The target is a polyketide cyclase from Bacteroidota, possibly a single domain of the full protein.

Target sequence: MRHENIHITTDIDINASKETVWKALTDIKSWQDWASLVHSCRGNVEKDGELTLRFINPQGGSYAFKRTVFLYDEGNAFGWTGDAFAGMKDFHVFELESIDNQRTRFIQSDGLHGADVPGIKQLEQAMLKGYEIFNQELKNFIEDPDSNQLFTNHQ

Starting minibinder sequence: MKTQKEKVEEFRKELAEALKEIIRQYKKNGGSFPSNITKEDLIEFIKYAGRYVEDDPEIIKELE

Predicted starting complex, target first:
């Protein structure tokens, strides 16, 4: 396995408590309602739980990405791993840090180990923008006063 | 300044260009990389990494 890696880290400050951000983040069924790049996300957000993610591809051709929760630290972090291609795995992590009782730093990171593909740094930069879009959409969802994720079920 | 829709469109364009650059490098190296990555592996990588882009047959066709 080759050792050149993708490693992306993004963050955004969300004007909500860590508990509020955690509840929104881990309600993965709701992602399809606010994350414009996500078709659906289903499964069990718990250590060793299985997730099935589908992303929006406007030209069709949807592919289910199966992931395993390898990191689950209630209220603080969760992350998944799974096959990317050619025996390589991605490691995707979400982390929360309190700024204060009413503000949270949301950190999203992704690592793809063993990729030795010329031009991969340009891809890394593009993928970073996709994660920034997700971060902003989570922030928008949580901070929207009309949000109902805390009091109602999502389909 | 940019809307969320414009940001998504820019992301998809940049992702597509990044995938095309990887293909150009593959061809420049005579249909191989210094690593042991096969053509099939590269196709799988492009499909994996391009999950957000419009299905662009031109991306895959550049490997042919």
């Amino acid at each position: 396995m080759r050792h050149e890696n993708i490693h992306i880290t993004t963050d955004i400050d969300i004007n909500a408590s860590k508990e509020t951000v955690w509840k929104a983040l881990t309600d993965i069924k709701s992602w399809q309602d606010w994350a414009s790049l996500v078709h659906s996300c289903r499964g069990n957000v718990e250590k060793d739980g299985e997730l099935t993610l589908r992303f929006i591809n406007p030209q069709g051709g949807s592919y289910a990405f199966k992931r395993t929760v390898f990191l689950y630290d209630e209220g603080n972090a969760f992350g998944w791993t799974g096959d990317a291609f050619a025996g390589m795995k991605d490691f995707h992590v979400f982390e929360l840090e309190s700024i204060d009782n009413q503000r949270t730093r949301f950190i999203q990171s992704d690592g793809l180990h063993g990729a030795d593909v010329p031009g991969i740094k340009q891809l890394e930069q593009a993928m970073l923008k996709g994660y920034e879009i997700f971060n902003q959409e989570l922030k928008n969802f949580i901070e929207d006063p009309d949000s109902n994720q805390l009091f109602t079920n999502h389909q | 300044m940019k809307t969320q829709k414009e940001k998504v469109e820019e992301f998809r364009k940049e992702l597509a260009e990044a995938l095309k650059e990887i293909i150009r490098q593959y061809k420049k190296n005579g249909g191989s990389f210094p690593s042991n990555i096969t053509k099939e592996d590269l196709i799988e990588f492009i499909k994996y990494a391009g999950r957000y882009v419009e299905d662009d047959p031109e991306i895959i066709k550049e490997l042919e």

All structures and effects described here are unverified predictions from a structural model, not measurements.

The first candidate carries Ser35→Gln, in the loop after the binder's first helix, where the serine hydrogen-bonds to the backbone of target Asp116. The mutation is classed as affinity-neutral in the prediction. Glutamine gives up that bond and rests against target Ala115, perhaps an even trade. The starting design remains the incumbent, the best so far.

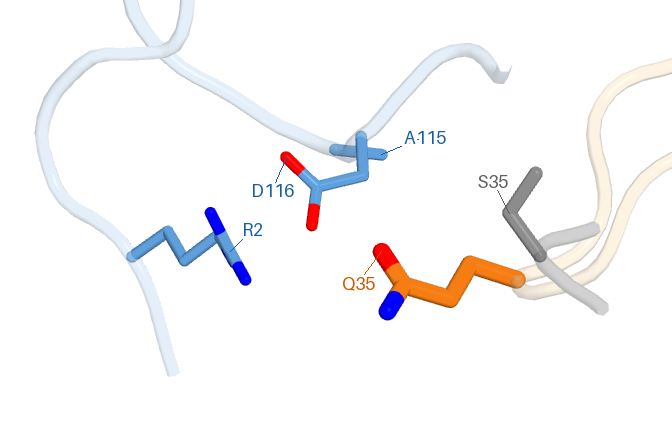
Ser35→Gln near target Ala115 and Asp116, with the old side chain gray, the new one orange and target residues blue. In every panel, a dashed line is a polar contact in that particular model; the description keeps to bonds found in a majority of the models.

Phe11→Leu changes a first-helix residue whose ring lies against target Leu37, Ala126, Lys129, Gly130 and Ile133. The variant's predicted affinity falls sharply. Leucine no longer reaches Gly130 or Ile133, and binder Ala18 and Ile22 lose touch with target Leu123, despite some new packing elsewhere. A broad, flat ring probably covers this stretch of target helix better than a smaller, branched side chain can. Phe11 stays.

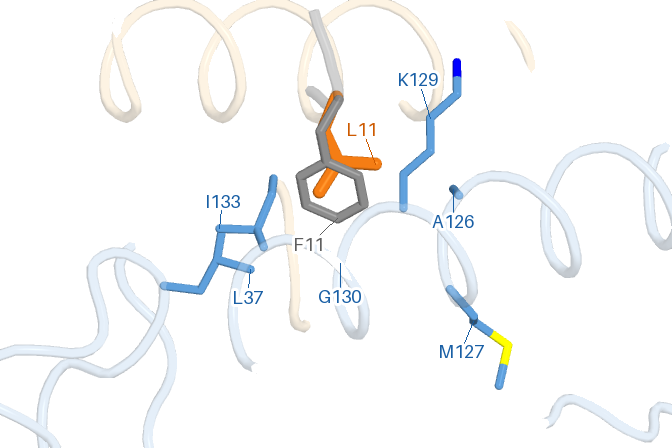
Phe11→Leu among target Leu37, Ala126, Lys129, Gly130 and Ile133.

In the binder's third helix, Asp56→Arg replaces an acid that only grazes target Gln59. With this mutation, modelled affinity climbs. Arginine packs against target Tyr63, and binder Leu19 now meets target Leu123. Arginine often pairs well with aromatic rings, but the benefit could also come from removing the aspartate or from the binder settling differently. This candidate becomes the incumbent.

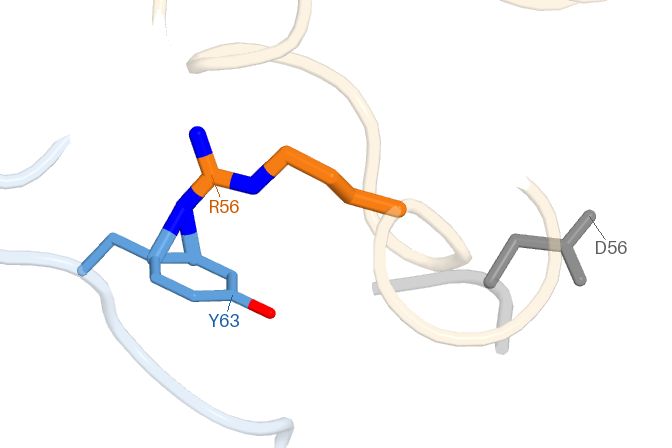
Asp56→Arg beside target Tyr63, with the old binder laid onto the new pose.

Val53→Leu falls in the loop after the binder's second helix, where valine makes only glancing contact with target Ile56. In short, binding is likely better in the model. Leucine touches Ile56 just as lightly, so the contacts do not explain the gain. Leu53 is carried forward alongside Arg56.

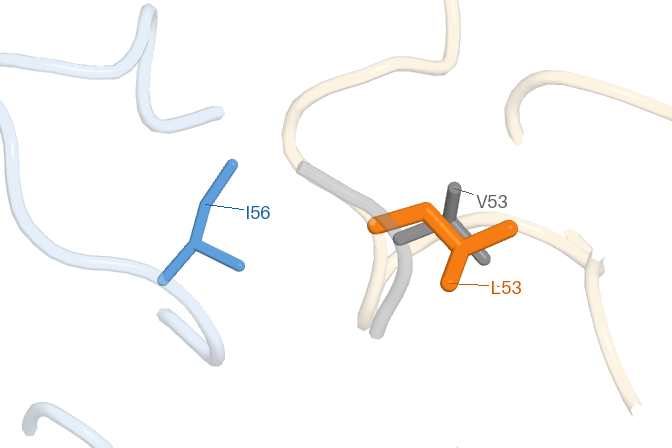
Val53→Leu next to target Ile56.

The next candidate combines Tyr26→Phe, Phe45→Leu and Pro57→Asp. Binder Phe45, in the second helix, packs against target Phe85 and Leu123, while Tyr26 in the first helix and Pro57 in the third have no steady target partner. Versus the incumbent, it is predicted to bind better. Leu45 keeps the same hydrophobic partners, so a ring appears unnecessary there, and Phe26 and Asp57 still make no lasting contact. No single mutation can be credited, and all three pass into the new incumbent.

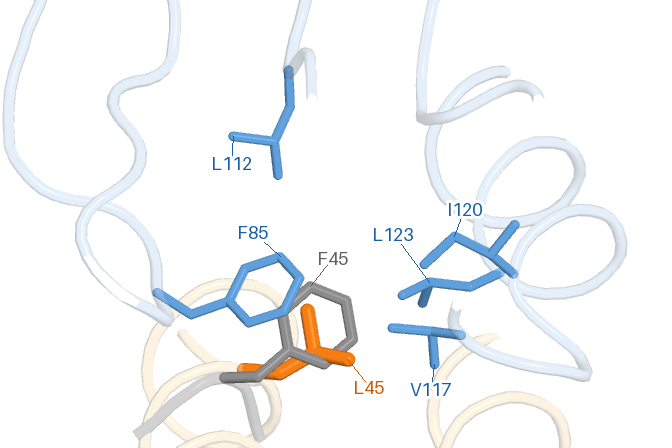
Phe45→Leu amid target Phe85, Leu112, Val117, Ile120 and Leu123.

Ala18→Tyr puts a large ring on the binder's first helix, where alanine sits against target Gln122 and Leu123. The prediction classes it as affinity-reducing. Tyrosine hydrogen-bonds to the backbone of target Pro118 and packs on Gly119 and Leu123. However, binder Leu19 loses target Leu123, and binder Ile22 shifts from target Val117 and Gly119 to Pro118. The bulk seems to disturb neighboring packing by more than the new bond repays, and alanine is retained.

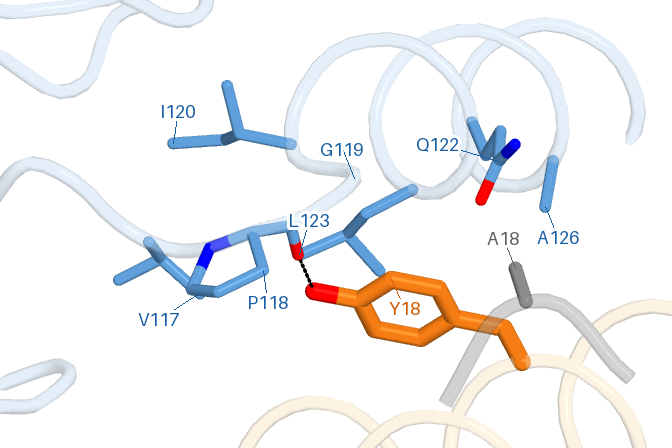
Ala18→Tyr near target Pro118, Gly119, Gln122 and Leu123.

Glu44→Asp shortens a second-helix acid that lies on target Phe85 and hydrogen-bonds to the backbone of Ala86. The variant's computed affinity is maintained. Aspartate keeps the Phe85 contact but loses the bond, which suggests that the bond contributes little by itself. The incumbent keeps Glu44.

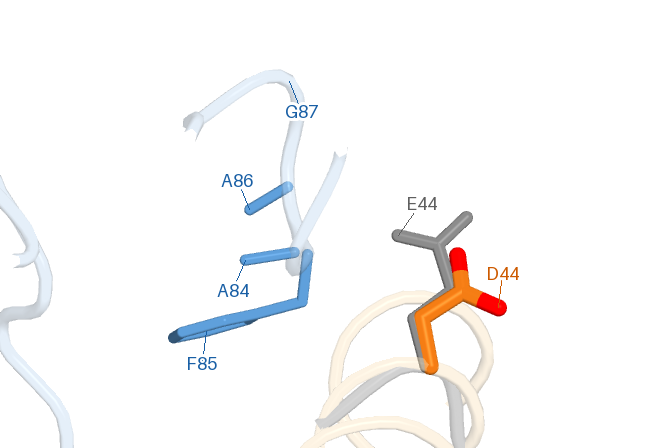
Glu44→Asp beside target Phe85 and Ala86.

Val8→Tyr, Leu45→Val and Arg56→Met together alter each of the binder's helices. In the incumbent, Val8 touches target Leu37 and Ile133, Leu45 touches Phe85 and Leu123, and Arg56 touches Tyr63. Where these mutations are made, predicted affinity drops steeply. Tyr8 and Met56 keep their partners, but Val45 no longer reaches Leu123. Binder Gln4 also loses its packing on target Glu137, and binder Glu44 its bond to target Ala86. An undersized residue at 45 and an oversized one at 8 are both plausible causes, though neither is isolated. None of the mutations is kept.

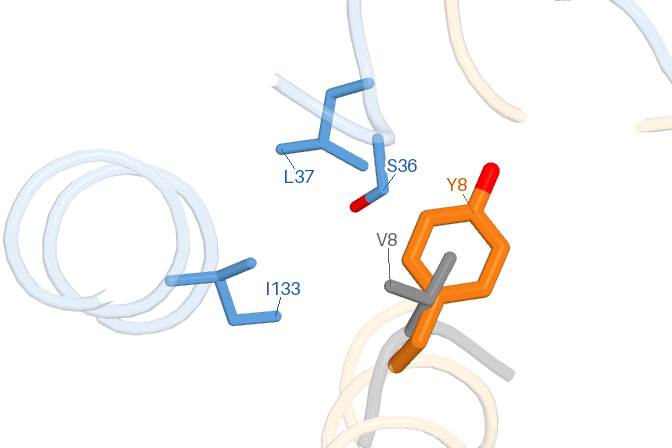
Val8→Tyr near target Ser36, Leu37 and Ile133.

Another candidate joins Val8→Phe, Phe11→Leu and Asp41→Glu. Binder Val8 and Phe11 share target Leu37 and Ile133, with Phe11 also covering Ala126, Lys129 and Gly130, while Asp41 in the second helix rests on target Ala86. The short version is likely worse binding in the model. The pose shifts: Phe8 takes over much of the old ring's site, Leu11 moves to target Gln125 and Lys129, and Glu41 stays on Ala86. Binder Gln4 loses its hydrogen bond to target Glu137. A ring at 8 does not appear to substitute fully for one at 11, though the mutations cannot be judged separately. The incumbent stands.

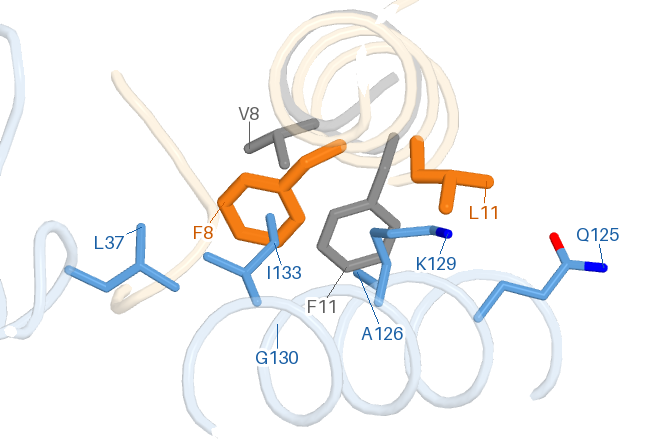
Phe11→Leu and Val8→Phe near target Leu37, Gln125, Lys129, Gly130 and Ile133, with the old binder laid onto the new pose.

Leu19→Thr changes a first-helix residue that packs against target Leu123. Compared with the incumbent, the candidate is expected to bind worse. Threonine scarcely reaches Leu123, and a new hydrogen bond from binder Tyr48 to target Asp110 does not make up the difference. A shorter, more polar side chain probably leaves this hydrophobic spot poorly filled, and threonine also suits helices less well. Leu19 stays.

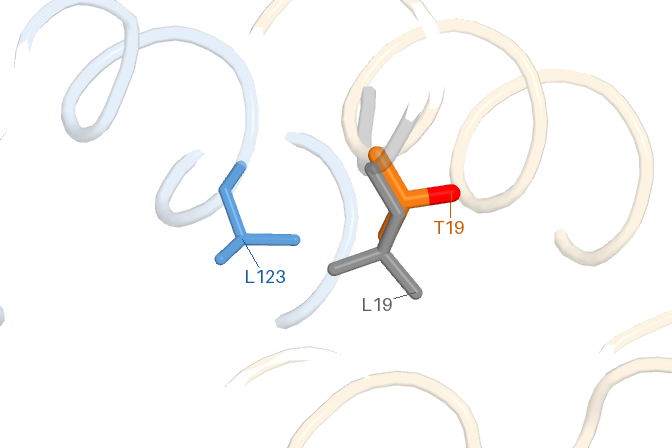
Leu19→Thr beside target Leu123.

Glu17→Val, Leu19→Gln and Arg56→Gln come as a set. Binder Glu17, in the first helix, brushes target Gln122, while Leu19 lies on Leu123 and Arg56 on Tyr63. The predicted classification is strongly affinity-reducing. Val17 and Gln56 keep the earlier contacts, but Gln19 has no steady partner, and binder Ile22 loses target Val117. Given the threonine result, a polar residue at 19 is the leading suspect, although the other mutations may contribute. The set is dropped.

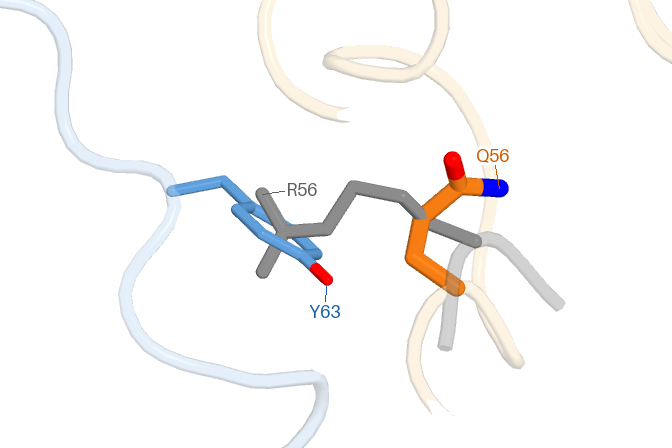
Arg56→Gln next to target Tyr63.

Val8→Ile slightly enlarges the binder residue that meets target Leu37 and Ile133. This variant's modelled affinity holds steady. Isoleucine keeps Ile133 and exchanges Leu37 for Ser36, so the site seems to accept a little more hydrophobic bulk without rewarding it. The incumbent retains valine.

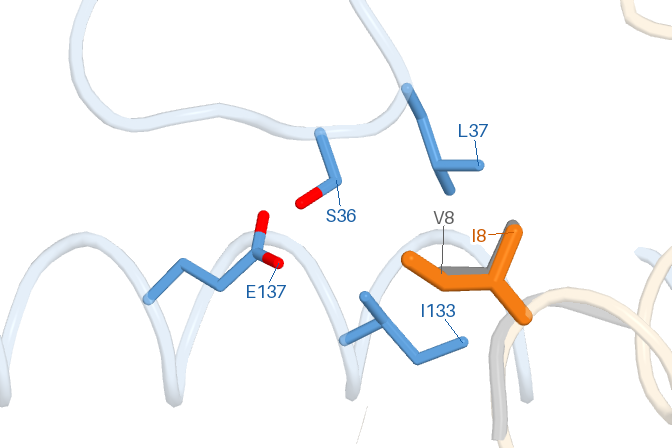
Val8→Ile among target Ser36, Leu37 and Ile133.

Arg56→Asn swaps the long, charged side chain lying on target Tyr63 for a short, neutral one. With this mutation in place, predicted affinity is preserved. Asparagine makes no steady target contact, while binder Ser35 gains packing on target Asp116. The Tyr63 contact therefore looks dispensable, and the earlier gain at this position may owe more to removing aspartate than to adding arginine. Arg56 remains in the incumbent.

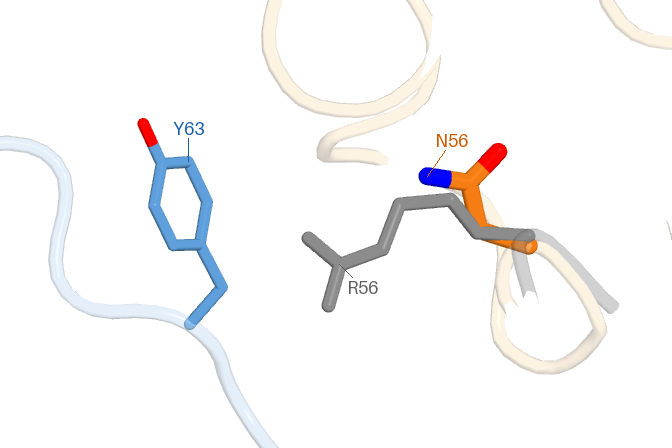
Arg56→Asn near target Tyr63.

Leu53→Val, Glu54→Lys and Asp57→Pro restore two starting residues and reverse a charge in the loop before the third helix. Binder Leu53 grazes target Ile56, Glu54 packs against it, and Asp57 has no stable partner. In brief, the model points to weaker binding. Lys54 moves to target Pro58 and Gln59, with a backbone hydrogen bond to the latter, while Val53 and Pro57 just brush target Asn57 and Gln59, respectively. Binder Arg51 loses its hydrogen bond to target Tyr131. The result fits the earlier gain from Leu53, but the causes cannot be separated, and the incumbent is unchanged.

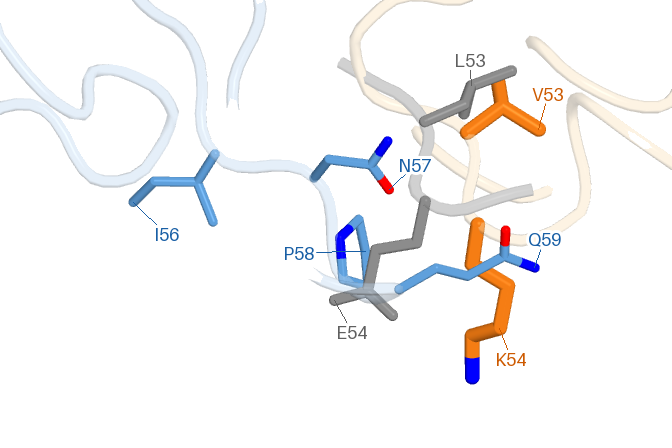
Glu54→Lys and Leu53→Val along target Ile56, Asn57, Pro58 and Gln59.

Glu54→Tyr places a ring in the same binder loop, where glutamate rests on target Ile56. Against the incumbent, it is predicted to bind about equally well. Tyrosine keeps Ile56 and also reaches target Gly60, which suggests that neither the negative charge nor the extra surface matters much here. Glu54 is retained.

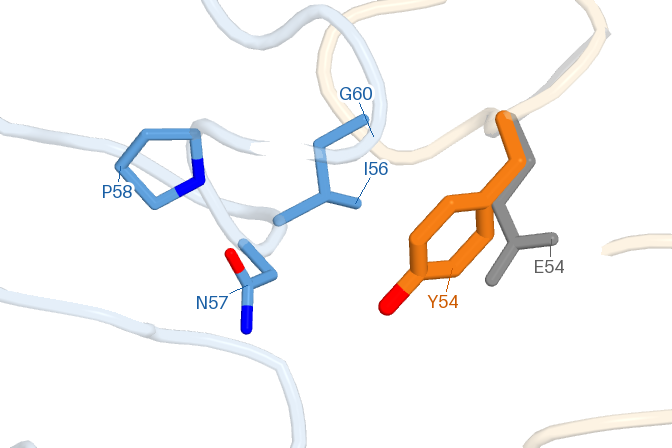
Glu54→Tyr near target Ile56 and Gly60.

The next candidate carries Phe11→Asn, Glu21→Met and Ala49→Gly. Binder Phe11 covers target Leu37 and the helix face from Ala126 to Ile133, Glu21 in the first helix skims Gln122, and Ala49 in the second packs on Leu123. The combination is classed as severely affinity-reducing in the prediction. The model cannot place this binder reliably, so no new contacts can be described. Replacing the ring with a small polar group is a likely cause, given the cost of even leucine there, but glycine may also loosen the second helix. Nothing is carried forward.

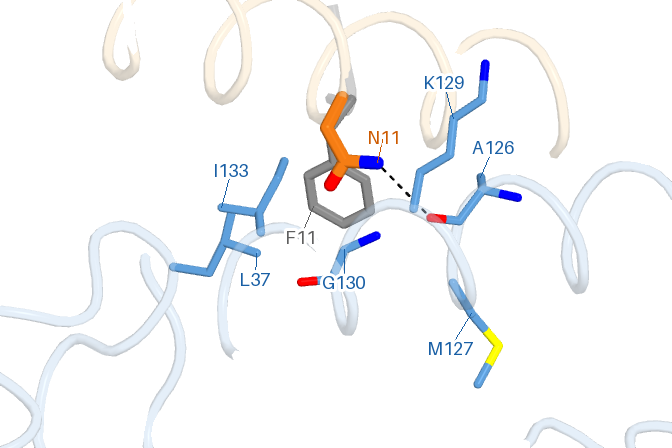
Phe11→Asn with target Leu37, Ala126, Lys129, Gly130 and Ile133.

Arg51→Asn shortens a binder loop residue that packs on target Phe55 and Phe65 and hydrogen-bonds to Tyr131. The variant's expected affinity is essentially unchanged. Asparagine holds on to Phe55 alone, and binder Glu54 loses target Ile56. Arginine's extra contacts evidently add little in the model, perhaps because burying its charge offsets them. The incumbent keeps Arg51.

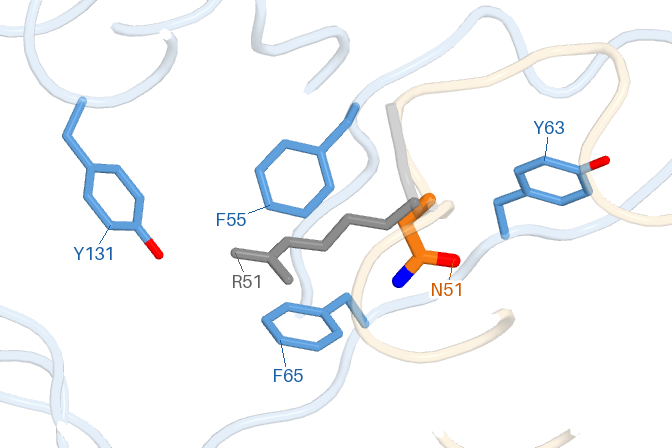
Arg51→Asn among target Phe55, Phe65 and Tyr131.

Glu17→Asp trims the first-helix acid that lightly touches target Gln122. Where this mutation is made, computed affinity stays about level. Aspartate makes the same faint contact, as might be expected at the rim of the interface, and is not adopted.

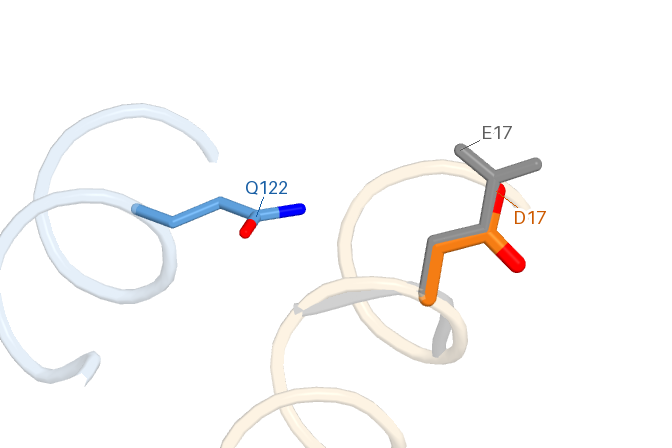
Glu17→Asp beside target Gln122.

Glu17→His replaces that same acid, on the fringe of target Gln122, with a mostly neutral ring. The short version is likely no change in modelled binding. Histidine also only brushes Gln122, while binder Ile37 picks up target Val117. The charge at binder position 17 seems unimportant, and the incumbent stands.

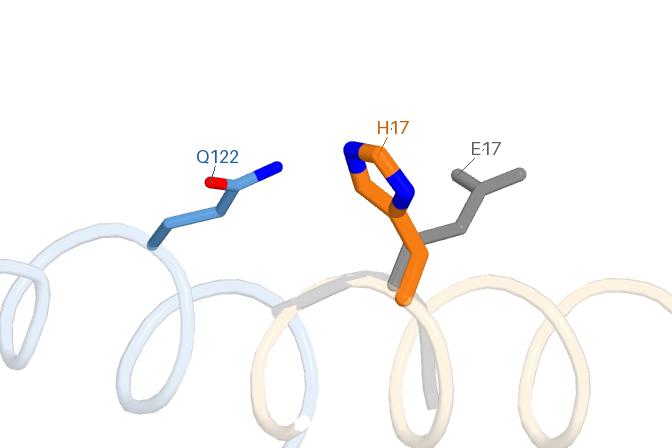
Glu17→His beside target Gln122.

The best design overall carries Tyr26→Phe, Phe45→Leu, Val53→Leu, Asp56→Arg and Pro57→Asp. It is predicted to bind far better than the starting design, with a confidently modelled interface.

Final sequence: MKTQKEKVEEFRKELAEALKEIIRQFKKNGGSFPSNITKEDLIELIKYAGRYLEDRDEIIKELE

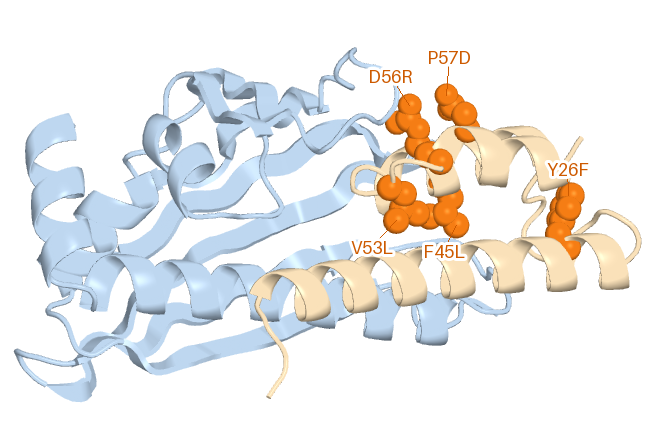
The final complex, with the target pale blue, the binder pale orange and side chains that differ from the start as orange spheres.

Against this target, the predictions favor close hydrophobic packing along the helix that bears Leu123, Ala126, Gly130 and Ile133. The clearest preferences on the binder are an aromatic ring at 11, leucine at 19 against target Leu123, and a small residue at 18. Valine or isoleucine serves at 8, and leucine or phenylalanine at 45 spans target Phe85 and Leu123. Binder Ile22, Phe33, Tyr48 and Tyr52 extend the packing, and Gln4 and Glu14 pair with target Glu137 and Lys129, but none of these is tested by mutation.

Toward the binder's far end, the predictions favor leucine over valine at 53 and arginine over aspartate at 56, where asparagine does about as well. Binder positions 17, 35, 44, 51 and 54 tolerate the single mutations tried, and the side-chain hydrogen bonds at 35, 44 and 51 each look expendable. The predictions weigh against shrinking Phe11, making position 19 polar or crowding position 18. With less certainty, because they appear only in combinations, they also disfavor rings at 8, valine at 45 and glycine at 49.